Mutating a minibinder against an ECF sigma factor

The starting design is a helical minibinder of 83 residues, modelled against an RNA polymerase sigma-70 factor of the ECF subfamily from Prevotellaceae. Every structure and change in binding described here is computed, and none has been checked by measurement.

Target sequence: MTQEEFIHIASEMRANAVTVALKCGAAPADAEDIAQDVMLKLWYLHEKMDDATRMKSLVAITTRHVCIDRWRTTRTHAEVGSMMPLVDEGSLYDRLEYAELEQWMNDQIDALPNTSRIVLTMRQLEHRELSEIADILGIKQTSVSTLLARARNELMNKLKRRNQR

Starting binder sequence: DDDDEEEILSVARRLAAEILEDDDDDARDYAEFLLSFARNSARRIRRRLSGGSRRIRRRRRRRVRIVVSVLRLFARWYIFLYQ

Predicted starting complex, target first:
């Protein structure tokens, strides 16, 4: 479908995504962020879809997927110490070590300066081209490249420092 | 014992080779980090968990599985940052 066709139905789809996110238990501010993420994913798909009815049918499923992925990441970290039916005491300690590393990695992404984190997310999770990111943010493409390089270098150096022993 | 170390190192070499397909300094630096982590992890396992008792072998194999999982997580981290 064309860009103009997508824009024509975008308001309806975004409202539906907000509604679905709220039903999934998201707070209102989080529901808006979830809906934004959903709309960006649907934007990526619009060139491959042939009608608006089919695109609209993806909103609820895509929104639930985004909600579940966000909560799975948060729940894994928050539930590190929760007890499961015992398989092996040593296995529990090993799972805690892995979960702590995974959470630490997510924390470093969240701790990036806001613009750098947004650029990294648009490039790596939403698969946008650098020129598109530049247009959306209203900055030069060379600035997008610089922010991306800074984010990557910061995260890589933090990882290396954590694991040097 | 030698098989456990080779499992860790083999996984690390395979992951490093995939990363090195990017053929730049960041890829080379990260591949060296992975290989160093694998060598250090294998050395720690040999030092701390050597022996033939059933308990020690079970702990060693469990530790090997965790190290392999961490290596794969580090490789996914690289792909997330640069793909």
């Amino acid at each position: 479908m064309t860009q103009e066709e997508f824009i024509h139905i975008a308001s309806e789809m975004r409202a539906n995504a907000v509604t679905v996110a709220l039903k999934c238990g998201a707070a209102p501010a989080d529901a808006e962020d979830i809906a934004q993420d959903v709309m960006l994913k649907l934007w990526y798909l619009h060139e491959k879809m042939d009608d608006a009815t089919r695109m609209k049918s993806l909103v609820a499923i895509t929104t639930r997927h985004v909600c579940i992925d966000r909560w799975r990441t948060t729940r894994t970290h928050a539930e590190v110490g929760s007890m499961m039916p015992l398989v092996d005491e040593g296995s529990l300690y090993d799972r805690l070590e892995y979960a702590e590393l995974e959470q630490w990695m997510n924390d470093q992404i969240d701790a990036l300066p806001n613009t750098s984190r947004i650029v990294l997310t648009m490039r790596q999770l939403e698969h946008r081209e650098l020129s598109e990111i530049a247009d959306i943010l209203g900055i030069k493409q060379t600035s997008v490249s610089t922010l991306l390089a800074r984010a990557r270098n910061e995260l890589m150096n933090k990882l290396k420092r954590r694991n040097q022993r | 014992d030698d098989d456990d170390e080779e499992e860790i190192l083999s996984v690390a070499r395979r992951l490093a080779a995939e990363i090195l397909e990017d053929d730049d300094d960041d890829a080379r630096d990260y591949a060296e980090f992975l290989l160093s982590f694998a060598r250090n992890s294998a050395r720690r396992i040999r030092r701390r968990l050597s022996g033939g008792s059933r308990r020690i072998r079970r702990r060693r194999r469990r530790r090997v599985r965790i190290v392999v999982s961490v290596l794969r997580l580090f490789a996914r981290w690289y792909i997330f940052l640069y793909q």

The binder's third helix supplies most of the interface. Its R62 and R63 form salt bridges with an acidic target patch of D88, D94 and E97. Further along, I66, S69, V70, L73, F74 and W77 lie against a target surface that includes Y98, L101, M105 and L159, while F80, L81 and Y82 reach toward target L120, L125 and R152. From the second helix, D29, Y30 and F33 meet the target between M156 and N163. Each round mutates the incumbent, the best design so far, and is judged against it.

1. Does F80Y improve or worsen binding to the target? Prediction: Neither; it looks neutral, and the starting design stays. Near the end of helix 3, tyrosine keeps phenylalanine's contacts with target I109, L120 and L125, adding I68 and a backbone hydrogen bond to Q124. The pose shifts: binder W77 gains target L101 but loses L155, and binder L73 loses target M105. Gains and losses may cancel.

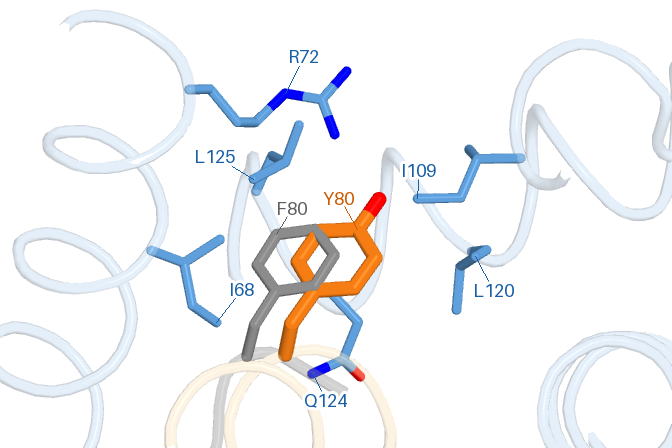
F80Y with the old binder laid onto the new pose, showing the old side chain in gray, the new in orange and target residues, including I109, L120 and Q124, in blue. The close-ups each come from a single predicted structure, whose polar contacts are dashed; the description keeps to bonds found in a majority of the models.

2. Is the I66V+F80H variant worth pursuing for binding? Prediction: No, it binds worse. In the incumbent, binder I66 rests against target D94, and binder F80 against target I109, L120 and L125. The variant cannot be placed reliably. A more polar ring may suit that greasy patch poorly, but the smaller valine could also be responsible.

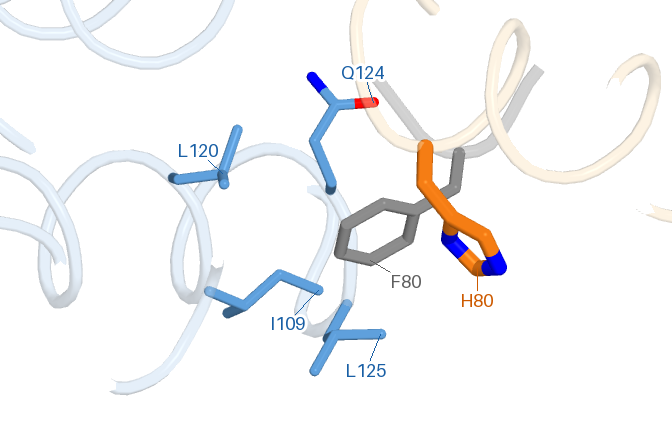
F80H laid onto the earlier pose, beside target I109, L120, Q124 and L125.

3. What does Y82N do to affinity for the target? Prediction: Reduces it. Tyrosine at the tip of helix 3 lies against target R152 and M156, whereas asparagine only grazes these and Q124. Binder F80 also loses target L120. A short amide probably cannot replace the ring's broad surface.

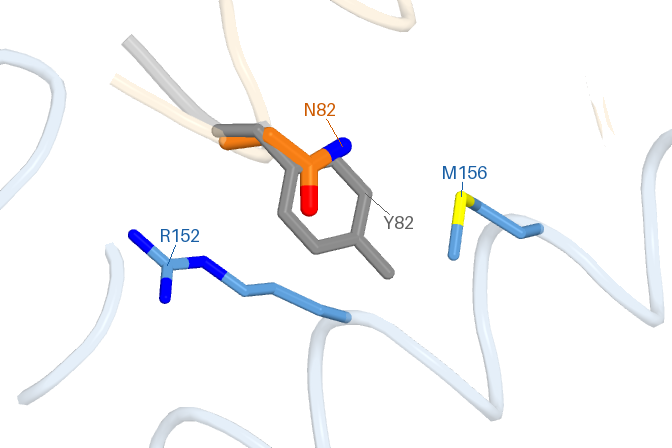
Y82N beside target R152 and M156, with the old binder laid onto the new pose.

4. Does F33Y+I79S strengthen or weaken binding? Prediction: Weakens it. Before mutation, F33 on binder helix 2 meets target L159, K160 and N163, while I79 on helix 3 just brushes target Q124. No dependable arrangement emerges for the variant. Both mutations add polarity, but their effects cannot be separated.

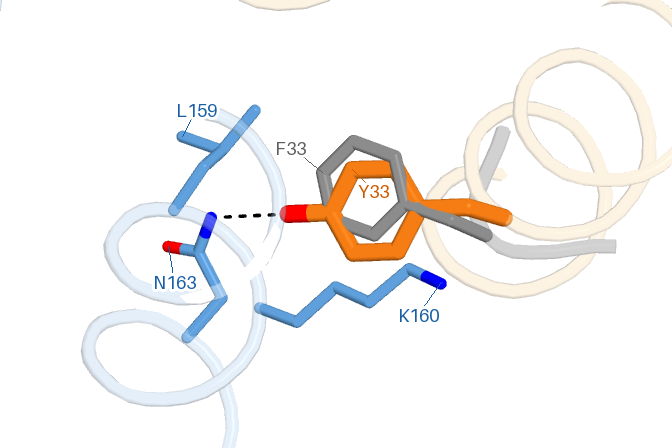
F33Y with target L159, K160 and N163.

5. Is L81D worth pursuing for binding? Prediction: No, it binds far worse. Binder L81, late in helix 3, touches target L155 and makes a backbone hydrogen bond to target R152. The variant's placement is too uncertain to assign contacts. Putting a charge against a hydrophobic surface is a plausible cost, even with an arginine nearby.

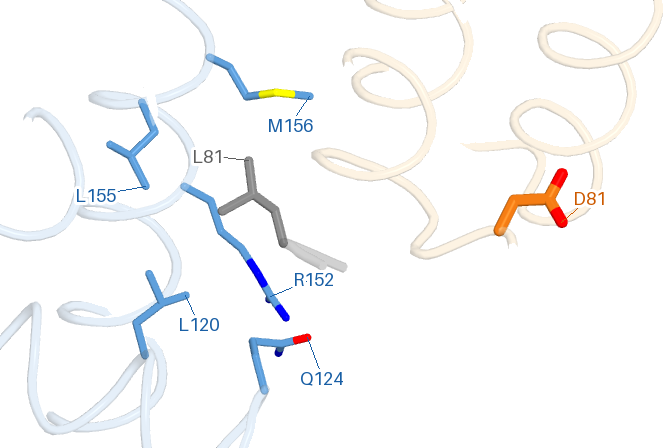
L81D laid onto the earlier pose, among target residues including R152, L155 and M156.

6. What does Y30N do to affinity? Prediction: Leaves it about the same. This helix 2 position trades contact with target M156 and L159 for a hydrogen bond to K160, and the pose shifts. Binder R65, V70 and F74 gain target D94, N163 and M156 respectively, while binder D29, F33 and R62 lose target K160, L159 and D88. The rearrangement may compensate for the missing ring, and the starting design remains the incumbent.

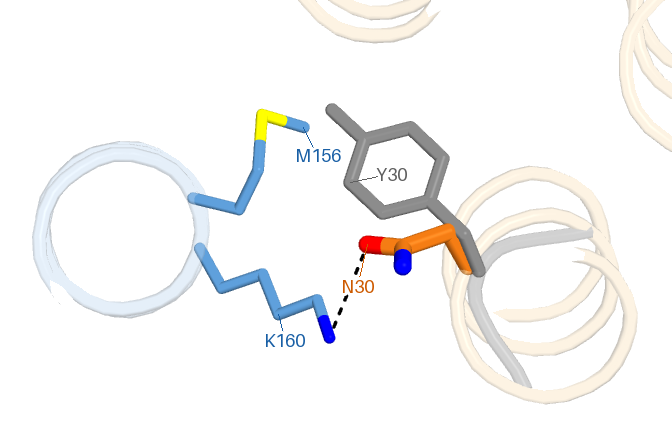
Y30N beside target M156 and K160, with the old binder laid onto the new pose.

7. Does L9A+A75L improve or worsen binding? Prediction: Improves it, and the variant becomes the incumbent. Neither binder position, 9 in helix 1 or 75 in helix 3, holds a consistent target contact before or after. The pose shifts, and binder R62 loses target D88 and S91. These contacts do not explain the gain, and neither mutation can be credited alone.

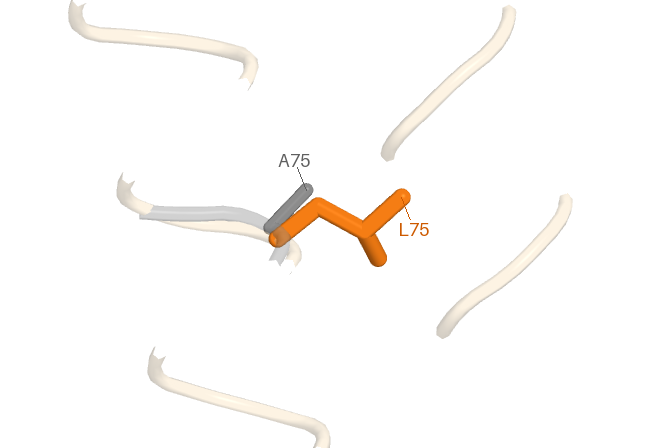
A75L with the old binder laid onto the new pose and no target residue close enough to draw.

8. Is R65I+L73F worth pursuing for binding? Prediction: No, it binds worse. In the middle of helix 3, L73 fits among target Y98, L101, E102 and M105, but phenylalanine retains only M105. Binder position 65 gives up its faint contact with target G90 and D94. The pose shifts, separating binder S69 from target Y98 and binder L81 from target L155. The larger, rigid ring may fit badly, though R65I could contribute.

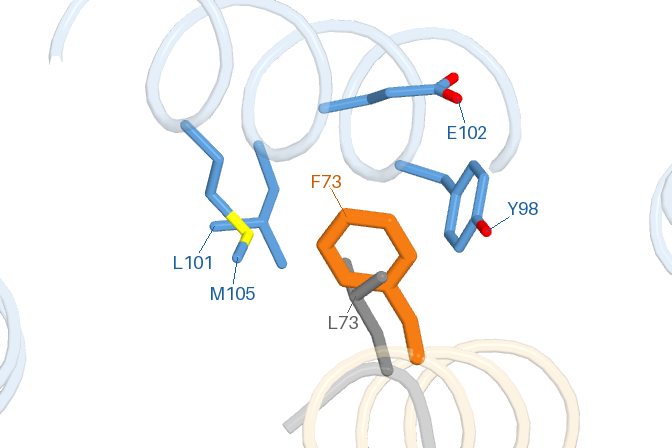
L73F with target Y98, L101, E102 and M105.

9. What does I66L do to affinity? Prediction: Raises it, so the mutation joins the incumbent. Isoleucine at this helix 3 position reaches only target D94, while leucine also reaches E97 and Y98. Binder R62 recovers target D88 and S91, and binder R63 adds a salt bridge to target D94. Leucine branches farther from the backbone, which may let the same bulk fit the target helix more closely.

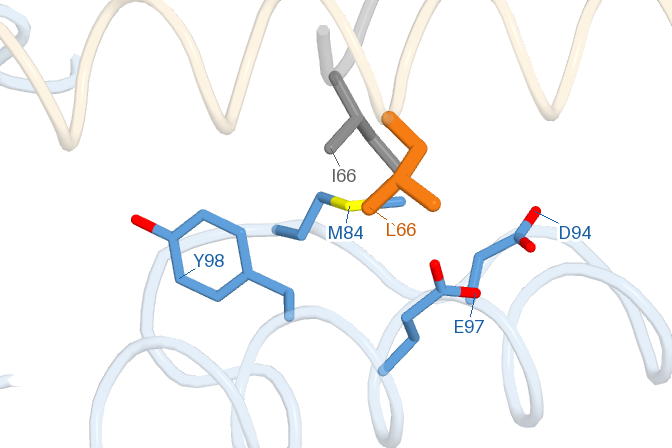
I66L with target M84, D94, E97 and Y98.

10. Does L75Q help or hurt binding? Prediction: Neither; it looks neutral, and leucine stays. Binder L75 now touches target C24, a contact glutamine does not maintain. Binder V70 gains target Y98, while binder I79 and F80 lose target I68 and L120 respectively. The contact with C24 appears dispensable.

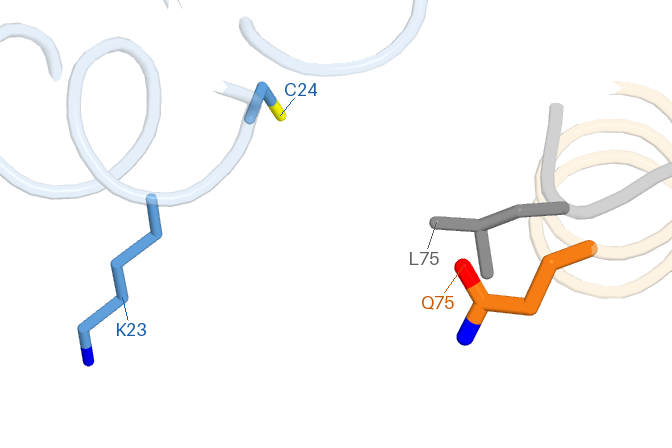
L75Q with target K23 and C24.

11. Is the D29L variant worth pursuing? Prediction: Not for binding, which is essentially unchanged. Aspartate on helix 2 forms a salt bridge with target K160, whereas leucine merely skims target M156. Binder R62 adds contact with target D88. The lost bridge may be worth little, as is common where water competes for the charges.

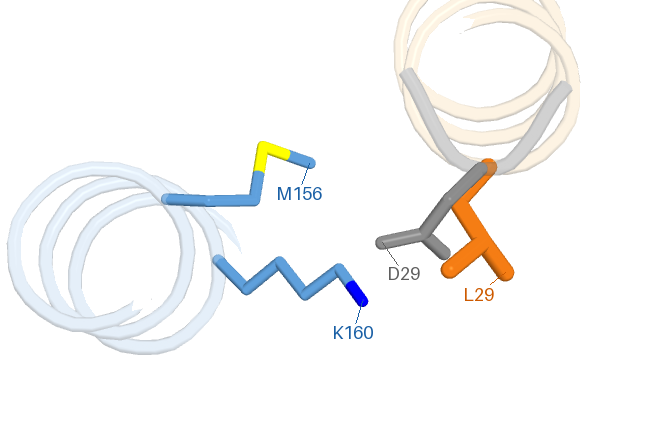
D29L with target M156 and K160.

12. What does W77F do to affinity? Prediction: Raises it, making a new incumbent. Tryptophan on helix 3 sits against target W71, M105, I109 and L155. Phenylalanine keeps them all and adds L159. The smaller, wholly nonpolar ring probably settles more comfortably into this hydrophobic site.

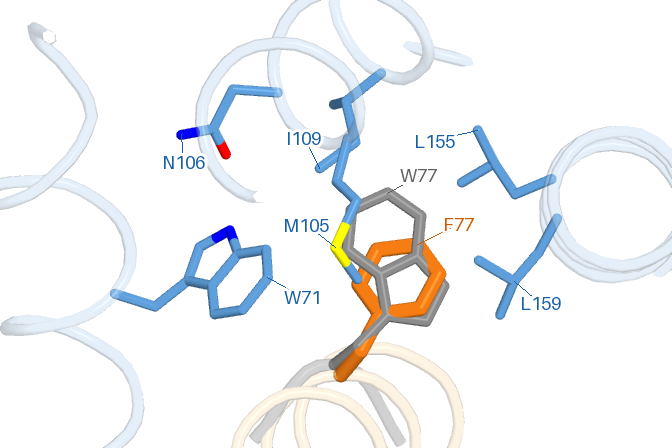
W77F among target residues including W71, M105, I109, L155 and L159.

13. Does V70K improve or worsen binding? Prediction: Worsens it. Valine on helix 3 touches target L101, and lysine keeps that contact while reaching target E97 and forming a salt bridge with it. The contacts alone do not explain the loss. Partly burying a charge beside L101 may cost more than the bridge returns.

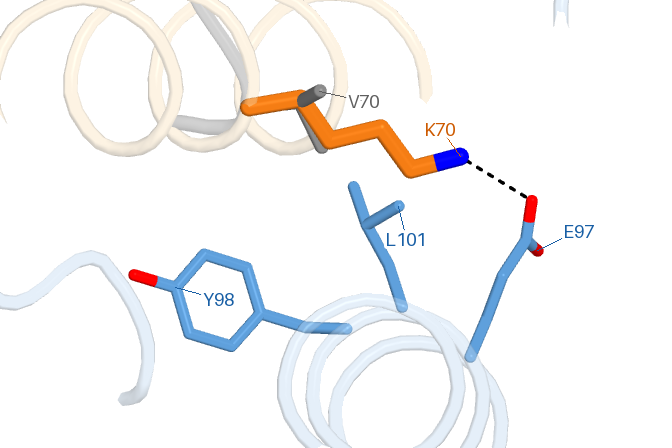
V70K beside target E97, Y98 and L101, with the old binder laid onto the new pose.

14. Is I8V+R65K worth pursuing? Prediction: Not for binding; it stays about the same. Neither position 8 in binder helix 1 nor position 65 in helix 3 engages the target consistently, before or after. Both substitutions preserve the side chain's character, which probably explains their lack of effect.

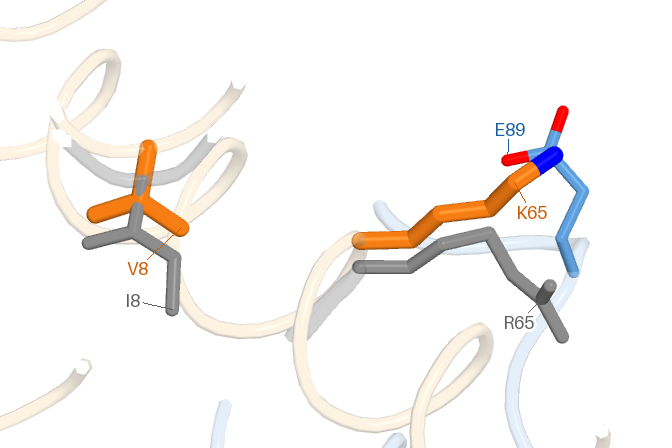
R65K and I8V, with target E89.

15. What does R65K alone do to affinity? Prediction: Leaves it about where it is, so arginine stays. Neither side chain makes a lasting target contact. Together with the previous round, this suggests that I8V is also neutral, with no opposing effects hidden in the pair.

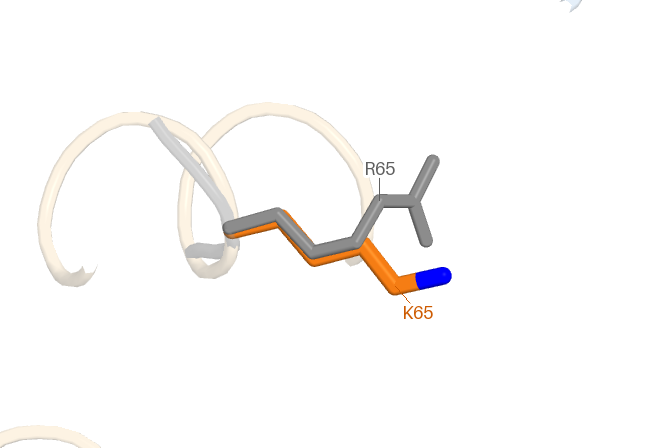
R65K, with no target residue near enough to draw.

16. Does F74M strengthen or weaken binding? Prediction: Weakens it greatly. Phenylalanine on helix 3 spans target L101, M105 and L159, whereas methionine only grazes M105. Binder F77 also loses target I109. Methionine is hydrophobic too, so the site seems to depend on the ring's breadth and rigidity.

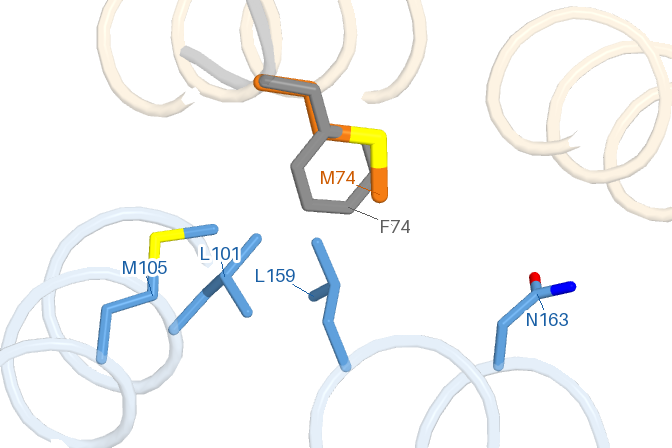
F74M with target L101, M105, L159 and N163.

17. Is S69A+V70K worth pursuing? Prediction: Not for binding, which roughly matches the incumbent's. Binder K70 again keeps target L101 and adds a salt bridge to E97. Next to it, alanine retains serine's contact with target Y98 and adds target M83. Since V70K alone is predicted to weaken binding, S69A appears to offset it, perhaps through nonpolar contact or a steadier helix. S69A by itself is untested.

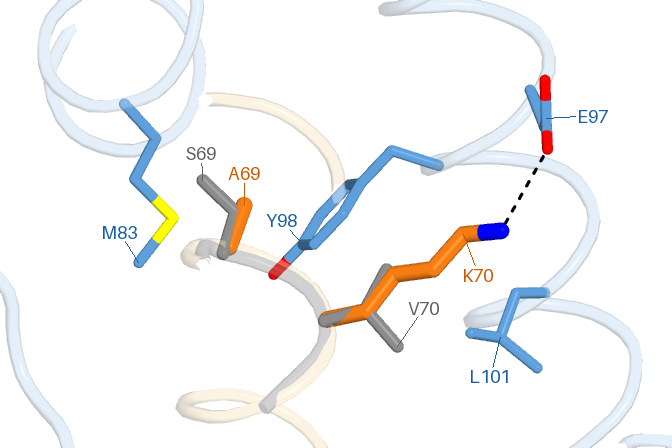
S69A and V70K with target M83, E97, Y98 and L101.

18. What does I56F do to affinity? Prediction: Leaves it essentially alone, and the incumbent stands. Neither side chain at this earlier position in helix 3 stays in touch with the target, although binder R62 adds contact with target D88. The ring apparently has no target surface within reach.

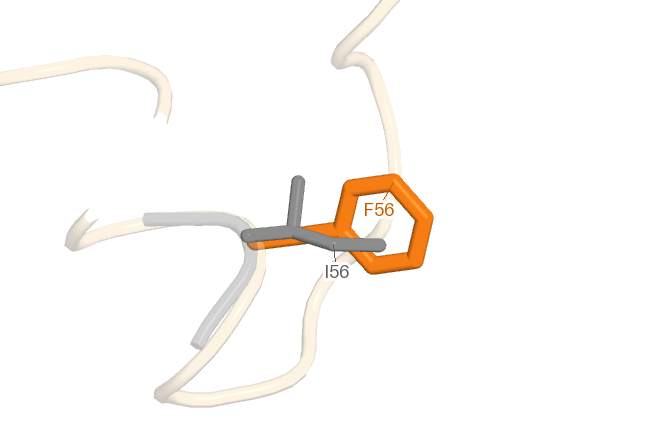
I56F, with no target residue near enough to draw.

The best design overall carries L9A+I66L+A75L+W77F. It is predicted to bind far better than the starting design, and its interface is modelled with confidence.

Final binder sequence: DDDDEEEIASVARRLAAEILEDDDDDARDYAEFLLSFARNSARRIRRRLSGGSRRIRRRRRRRVRLVVSVLRLFLRFYIFLYQ

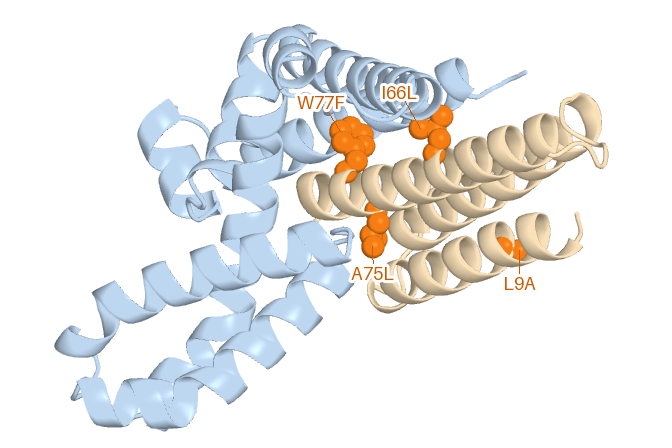
The whole final complex, with the target in pale blue, the binder in pale orange and the side chains that differ from the start as orange spheres.

What does this target want from a binder? The predictions favor a closely fitted hydrophobic face on helix 3: leucine at 66 against target D94, E97 and Y98, valine at 70 and leucine at 73 around target L101, and phenylalanines at 74 and 77 against target M105 and L159. Toward the helix's end, they favor phenylalanine or tyrosine at 80, leucine at 81 and tyrosine at 82. Binder R63 pairs with the acidic patch, and binder F33 adds contact from helix 2, though neither is tested alone. Binder positions 29, 30 and 56 tolerate the substitutions tried, as does 65 with lysine, while the benefit of L9A+A75L remains unexplained.

The predictions argue most strongly against methionine at binder position 74 and aspartate at 81. They also disfavor asparagine at 82, lysine at 70 on its own, and the pairs I66V+F80H, F33Y+I79S and R65I+L73F. On this surface, a nonpolar side chain of suitable shape is expected to do more for binding than extra bulk or another salt bridge.